Nanobody design against a Bacillales phage tail assembly protein

Target, a phage tail assembly protein (possibly a single domain of it): MTENKNIFKLSKSVNFDGKEYTELTLAFGELTGSDILAAEAQYLGTGGQPTVLETSKRFQAITAAKVAKVPVELIYQLSAKDFSKITMQVQNFLLA

Starting nanobody (VHH): EVQLVESGGGLVQAGGSLRLSCVASGITISNAYMAWYRQPPGNERDWVATIYGDDKFYADSVKGRFTVSRDNAKNTLYLQMNSLEPEDTATYYCWDEGRGIWGQGTLVTVSS

Structure prediction before any mutation:
């Protein structure tokens, strides 16, 4: 049950709201269609434009935040390298 | 039907305080990942604060002035806003991460 989690180690730690993050736990196995619809609602409600969501970096970041159970603003503060890697994991999960 | 209804907005002088409420119906928010966002006139919604269980997160612009909290018995999310500034003027929205639901918003106007 608890073994379906993916540990994403950050190459550069992030200080967010006074806490240091060196890794994120990505619970992809817990995602449902309802979670994807919630990510879409967040994307659209925060200024996202209609598009092919599965390839949108902003949508992918929102989805990453959902599986990691952190505010998406933490995902936006990742290094460009870590951000690119984590959003690519989301894209691969959604399109595989 | 699931609904989030914000209240407690209004006109307040700079330096003042307001407490916003978000009453949830059709869902239980006791363990929900909940957040407050705000939309200044003519702008996008910006993140303000998040609560998940006992964890609380704040945007830098409100840290130390705003406090997010939850009353599980009343199924209500709160935002206590102190030391308000004109830059805090916005429509404030409640967000339920688990259900993907926005509230309708409550307007806060801070005059100088």
């Amino acid at each position: 049950m608890t073994e379906n989690k993916n540990i994403f180690k950050l190459s550069k730690s992030v200080n967010f709201d006074g806490k240091e993050y060196t890794e994120l736990t990505l619970a992809f196995g817990e995602l449902t269609g309802s979670d994807i619809l919630a990510a879409e609602a967040q994307y659209l409600g925060t200024g996202g434009q209609p598009t092919v969501l599965e390839t949108s970096k902003r949508f992918q970041a929102i989805t990453a935040a959902k599986v990691a159970k952190v505010p998406v603003e933490l995902i936006y503060q990742l290094s460009a390298k870590d951000f690119s890697k984590i959003t690519m994991q989301v894209q691969n999960f959604l399109l595989a | 039907e699931v609904q989030l209804v914000e209240s407690g907005g209004g006109l307040v002088q700079a330096g003042g305080s307001l407490r916003l409420s978000c009453v949830a119906s059709g869902i239980t928010i006791s363990n929900a990942y909940m957040a407050w966002y705000r939309q200044p006139p003519g702008n996008e919604r910006d993140w303000v604060a998040t609560i998940y269980g006992d964890d609380k997160f704040y945007a830098d612009s409100v840290k130390g002035r705003f406090t997010v909290s939850r009353d599980n018995a009343k199924n209500t999310l709160y935002l206590q806003m102190n030391s308000l500034e004109p830059e805090d003027t916005a429509t404030y929205y409640c967000w339920d991460e688990g259900r993907g639901i926005w509230g309708q918003g409550t307007l806060v106007t801070v005059s100088s």

The site spanned helical target residues A38, A41, Q42, G45, T46, K66 and E73, strand residues F16 and Y21, and loop residues D17 and K69 to P71. The nanobody met it with its three CDRs and its framework, notably Y37, W47, K63 and W102. Nanobody positions are numbered sequentially, not by an antibody scheme. All structures and binding outcomes here were computed, not measured. Each step changed the running best and was compared with it.

Step 1. For binding to the target, T50L was predicted to be detrimental. T50 in CDR2 had only grazed target P71, and with leucine the complex could not be modelled reliably. The larger side chain may have lacked room beside the proline. The starting design remained the running best.

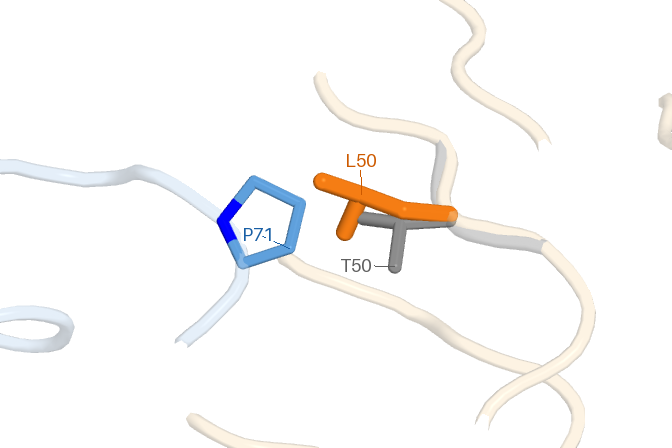
T50L near target P71, overlaid on the earlier pose, with the old side chain gray, the new one orange and target residues blue. Here and below, any dashes link polar atoms that lie close in one sampled model; some don't hold up in repeat predictions, and the text doesn't count them.

Step 2. Note: E97D was expected to strengthen the complex with the target. The shorter CDR3 acid kept the salt bridge and backbone hydrogen bond to target K66 but no longer packed against it. Framework R45 also lost its hydrogen bond to the target G45 backbone. These contacts did not explain the gain. E97D was carried forward.

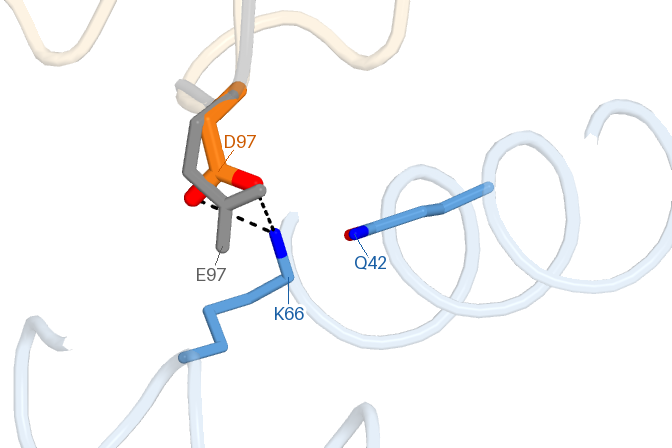
E97D with target Q42 and K66.

Step 3. Here is the call for Y33S: predicted binding was sharply down. Y33 in CDR1 had lain against target K69 and V70 and hydrogen-bonded to the V70 backbone. Serine gave no dependable pose, probably because it was too small to cover that loop. Y33 stayed.

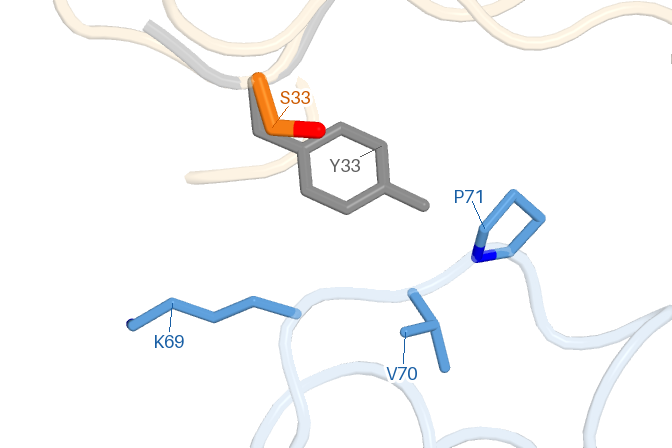
Y33S overlaid on the earlier pose, with target K69, V70 and P71.

Step 4. For binding to the target, D55Q was predicted to be neutral. Either residue at this CDR2 position only brushed target K19, so the negative charge apparently contributed little. The change was not kept.

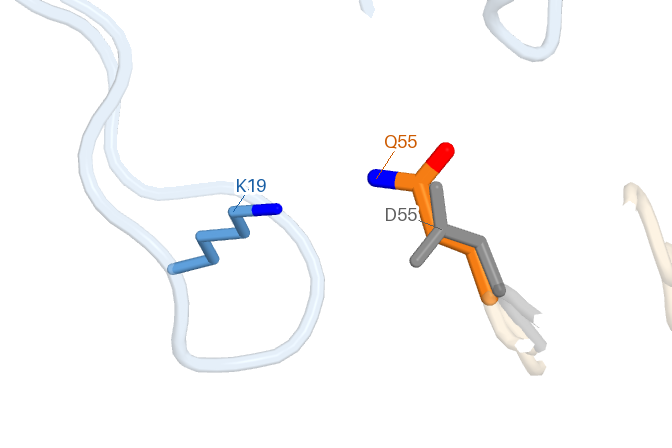
D55Q with target K19.

Step 5. Note: Y33W/W95F was expected to strengthen the complex. W33 still covered target K69 and V70, without the hydrogen bond to V70, suggesting that aromatic surface mattered more there than the hydroxyl. In CDR3, the smaller F95 stayed against target Q42 but left A41. Neither change was tried alone, so the credit could not be divided. Both joined the running best.

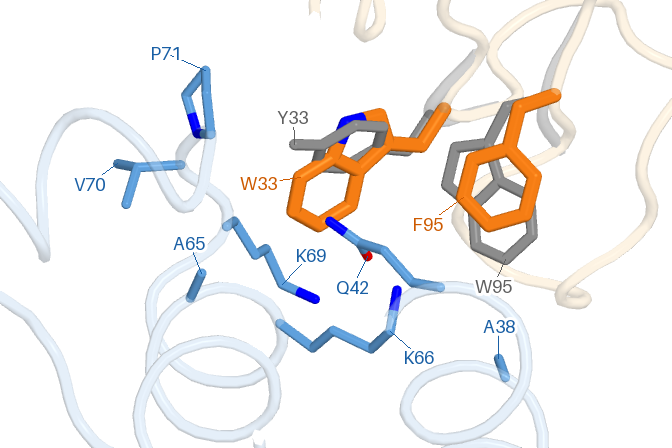
Y33W/W95F with target residues including Q42, K66, K69 and V70.

Step 6. Here is the call for Y52N/F95L: modelled binding fell steeply. Y52 in CDR2 had rested against target K69, whereas asparagine made no lasting contact. L95 still reached target Q42, and binder R45 regained its hydrogen bond to the G45 backbone. Losing either aromatic ring could have caused the drop, and the pair was discarded.

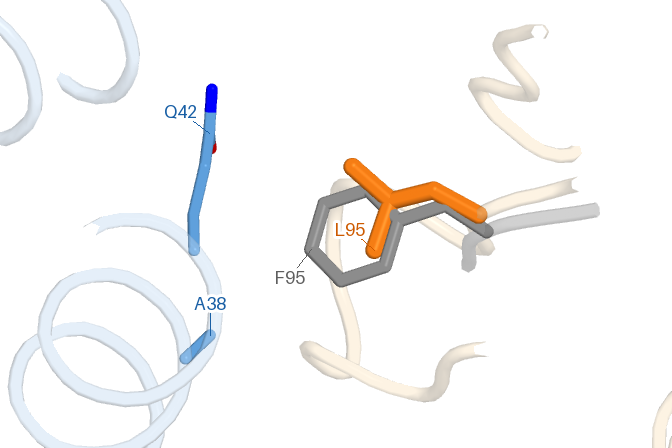
F95L with target A38 and Q42.

Step 7. For binding to the target, Y58F/F95R was predicted to be strongly detrimental, and no reliable pose emerged. Y58 in CDR2 had bonded to target D17 through its backbone, which phenylalanine could also do. That made R95 the likelier cause, since it replaced the ring against Q42 with a positive charge near target K66, but neither change was isolated. Both were dropped.

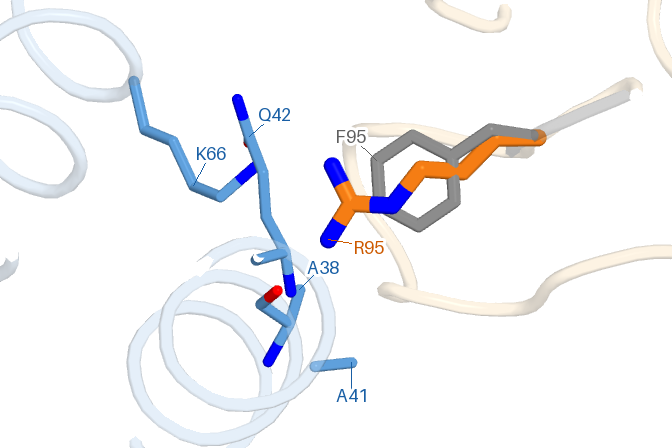
F95R overlaid on the earlier pose, with target A38, A41, Q42 and K66.

Step 8. Note: Y52K/Y58H was expected to weaken the complex. H58 preserved the backbone hydrogen bond to target D17, but K52 made only marginal contact with K69. A ring can lie along a lysine's hydrocarbon stem, while another lysine brings a like charge. That may explain the loss, although H58 could have contributed. Both tyrosines stayed.

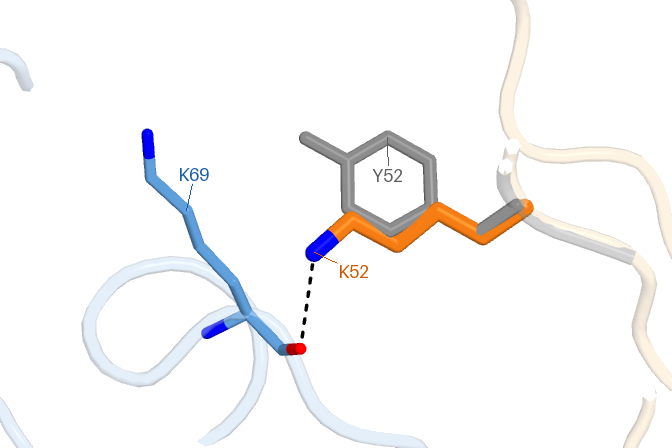
Y52K with target K69.

Step 9. Here is the call for G100E: predicted binding was far down. G100 in CDR3 had skimmed target A38 and A41, and glutamate left the placement of the binder uncertain. A side chain may have crowded the helix, or the loop may have needed glycine's backbone freedom. G100 was retained.

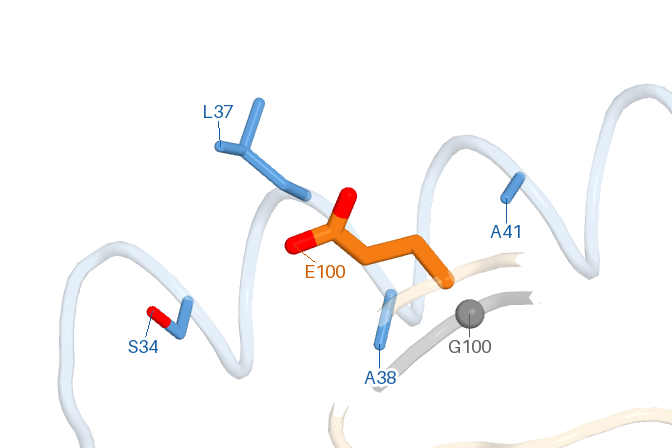
G100E with target S34, L37, A38 and A41.

Step 10. For binding to the target, K56H/G98L was predicted to be neutral. In CDR2, H56 brushed target D17, as lysine had, and also K19. In CDR3, G98 had grazed target D35 and A38, and leucine grazed only A38. Binder K63 gained packing against D17, but both changed positions stayed peripheral. Neither change was kept.

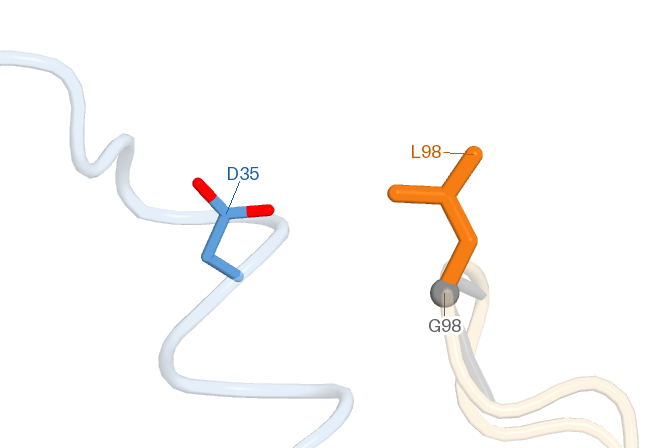
G98L with target D35.

Step 11. Note: F57L/F95W was expected to weaken the complex greatly. L57 in CDR2 kept phenylalanine's contacts with target F16 and P71 and added D17. W95 recovered target A41 alongside Q42, while binder Y52 came away from K69. The contacts alone did not explain so large a loss. Leucine may have matched the F16 and P71 rings less well, or W95 may have suited this background poorly. The pair was rejected.

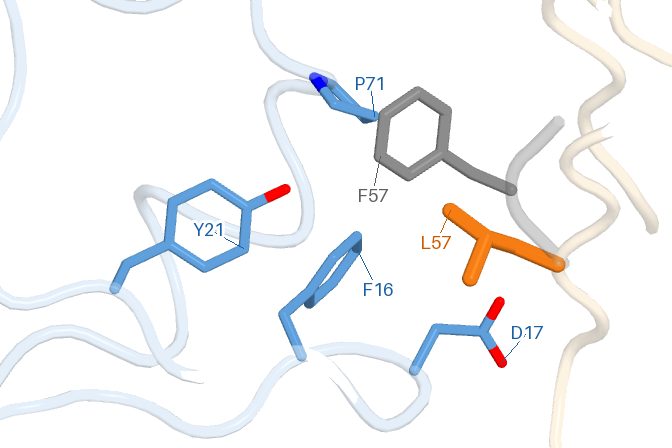
F57L with target F16, D17, Y21 and P71.

Step 12. Here is the call for D97E: predicted binding was up. Glutamate kept the salt bridge to target K66, lay against Q42, and exchanged the backbone hydrogen bond to K66 for a backbone-to-backbone bond with Q42. Binder Y37 left target Q42 and T46 to hydrogen-bond with E73. Binder T50 and K63 gained packing against P71 and D17 respectively, while Y52 lost K69. This reversed step 2, but with W33 and F95 now present, so the preferred length of the acid seemed to depend on those residues. D97E was carried forward.

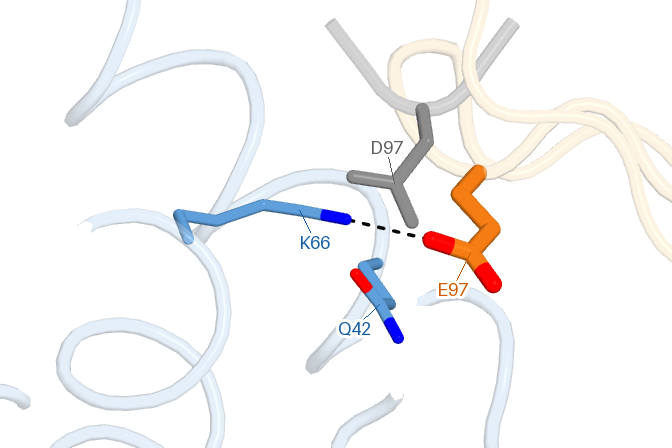
D97E with target Q42 and K66.

Step 13. For binding to the target, K56H alone was predicted to be neutral. Histidine, like lysine, made only glancing contact with target D17, so a full positive charge seemed unnecessary there. The running best was unchanged.

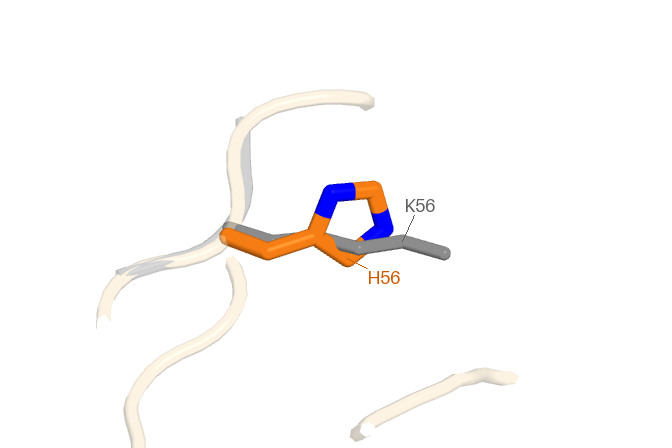
K56H, with no target residue near enough to draw.

Step 14. Note: R99A was expected to weaken the complex. R99 in CDR3 had merely brushed target A41, and alanine brushed A38 instead. Elsewhere, binder Y37 returned from E73 to Q42 and T46, and Y52 regained K69, while T50 lost P71 and F95 lost T46. The arginine may therefore have acted indirectly, supporting the arrangement reached in step 12. R99 stayed.

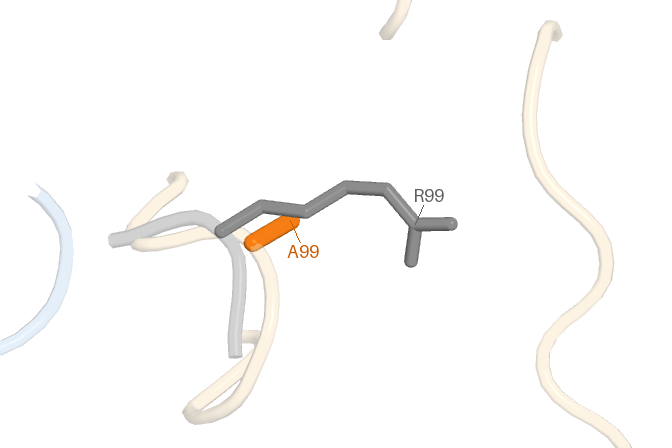
R99A, with the old binder overlaid on the new pose and no target residue near enough to draw.

Step 15. Here is the call for K56R: modelled binding was flat. Arginine also only grazed target D17 and formed no salt bridge, consistent with a position at the edge of the interface. It was not adopted.

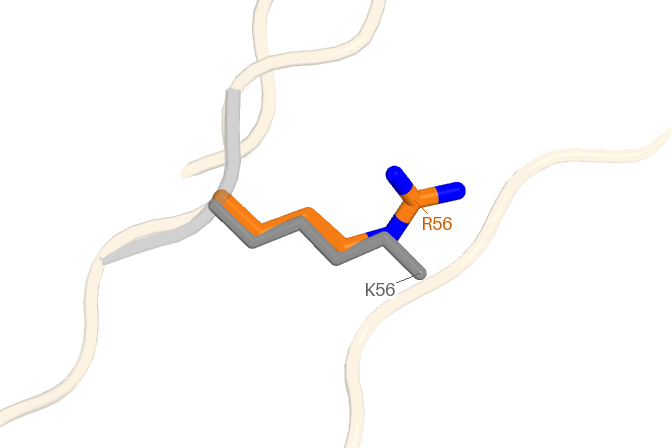
K56R, with no target residue near enough to draw.

Step 16. For binding to the target, E97V/G100R was predicted to be highly detrimental. No trustworthy complex was obtained. Valine removed the acid that had paired with target K66, and arginine added bulk where G100 had skimmed A41 and G45. Either could have been enough, and both were dropped.

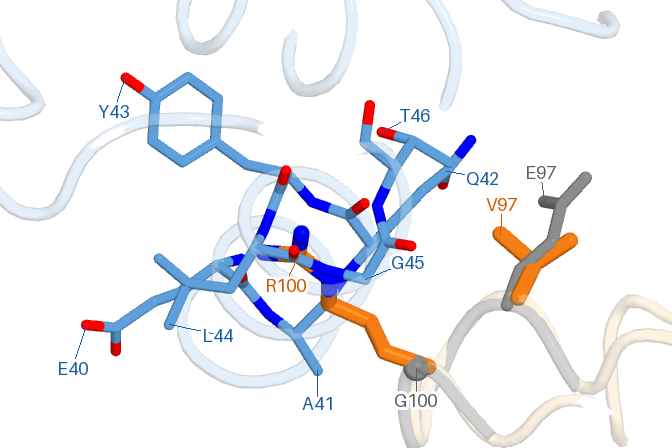
E97V/G100R overlaid on the earlier pose, with target E40 to T46.

Step 17. Note: F57Q/G98L was expected to weaken the complex. Q57 kept contact with target F16 and P71, added D17 and hydrogen-bonded to Y21, while L98 grazed S34 and A38 where glycine had grazed A38 and A41. The pose shifted: binder Y37 returned from E73 to Q42 and T46, R45 bonded to the G45 backbone, T50 lost P71 and F95 lost T46. Since G98L had been tolerated in step 10, the loss of the F57 ring was the likelier cause, though the background differed. The pair was not kept.

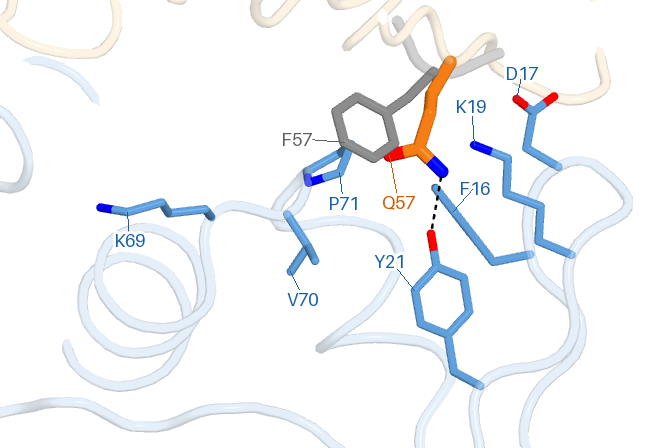
F57Q with target residues including F16, D17, Y21 and P71.

Step 18. Here is the call for G100M: predicted binding dropped sharply. With methionine replacing the glycine beside target A41 and G45, the binder could not be placed with confidence. Acidic, basic and now nonpolar replacements had all fared alike (arginine in a pair), pointing to size or backbone shape rather than charge. G100 stayed.

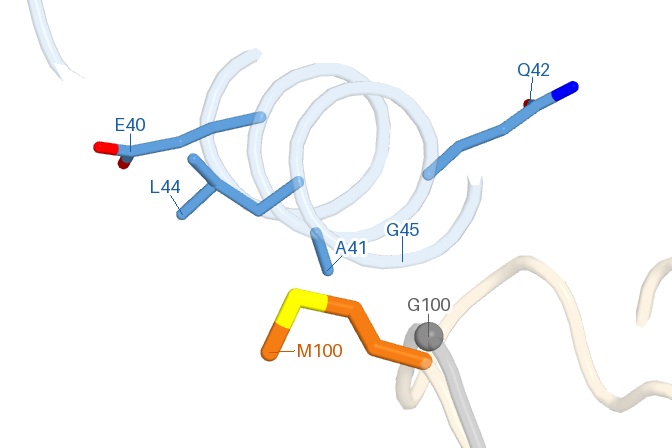
G100M overlaid on the earlier pose, with target E40, A41, Q42, L44 and G45.

The best design overall came from step 12 and differed from the start only by Y33W/W95F. Its interface was modelled with confidence, and its predicted binding was far better than the start's.

Final sequence: EVQLVESGGGLVQAGGSLRLSCVASGITISNAWMAWYRQPPGNERDWVATIYGDDKFYADSVKGRFTVSRDNAKNTLYLQMNSLEPEDTATYYCFDEGRGIWGQGTLVTVSS

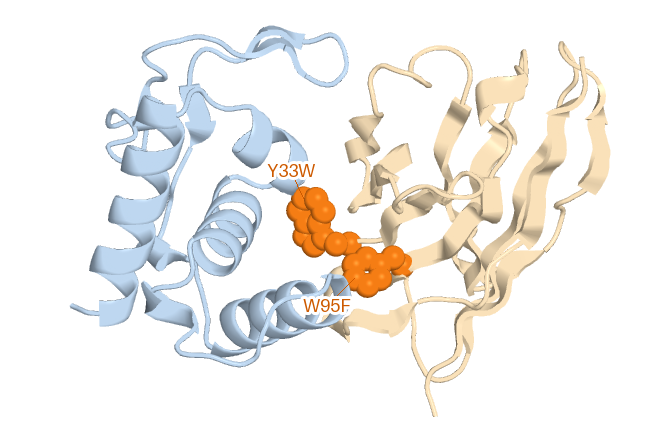
The final complex, with the target pale blue, the binder pale orange and the side chains that differ from the start as orange spheres.

For this target, the predictions favored aromatic cover with well-placed charges. The best combination had W33 over target K66, K69 and V70, F95 against G45 and T46, and W47 and F57 on the F16/P71 patch, beside a small T50. An acid at binder position 97 paired with target K66, with glutamate preferred alongside W33/F95. Binder K63 and the Y58 backbone held target D17, while Y37 bonded to E73 and W102 to the G45 backbone. Of these, Y37, W47, K63 and W102 were never varied.

The predictions also favored keeping G100 and R99, despite their slight contact with the target. They disfavored serine at 33, leucine at 50 and long side chains at 100. Replacing the rings at 52, 57 or 95 with nonaromatic residues also fared poorly, though this was tried only in paired changes. Positions 55 and 56, and possibly 98, tolerated the changes tried but offered no predicted gain.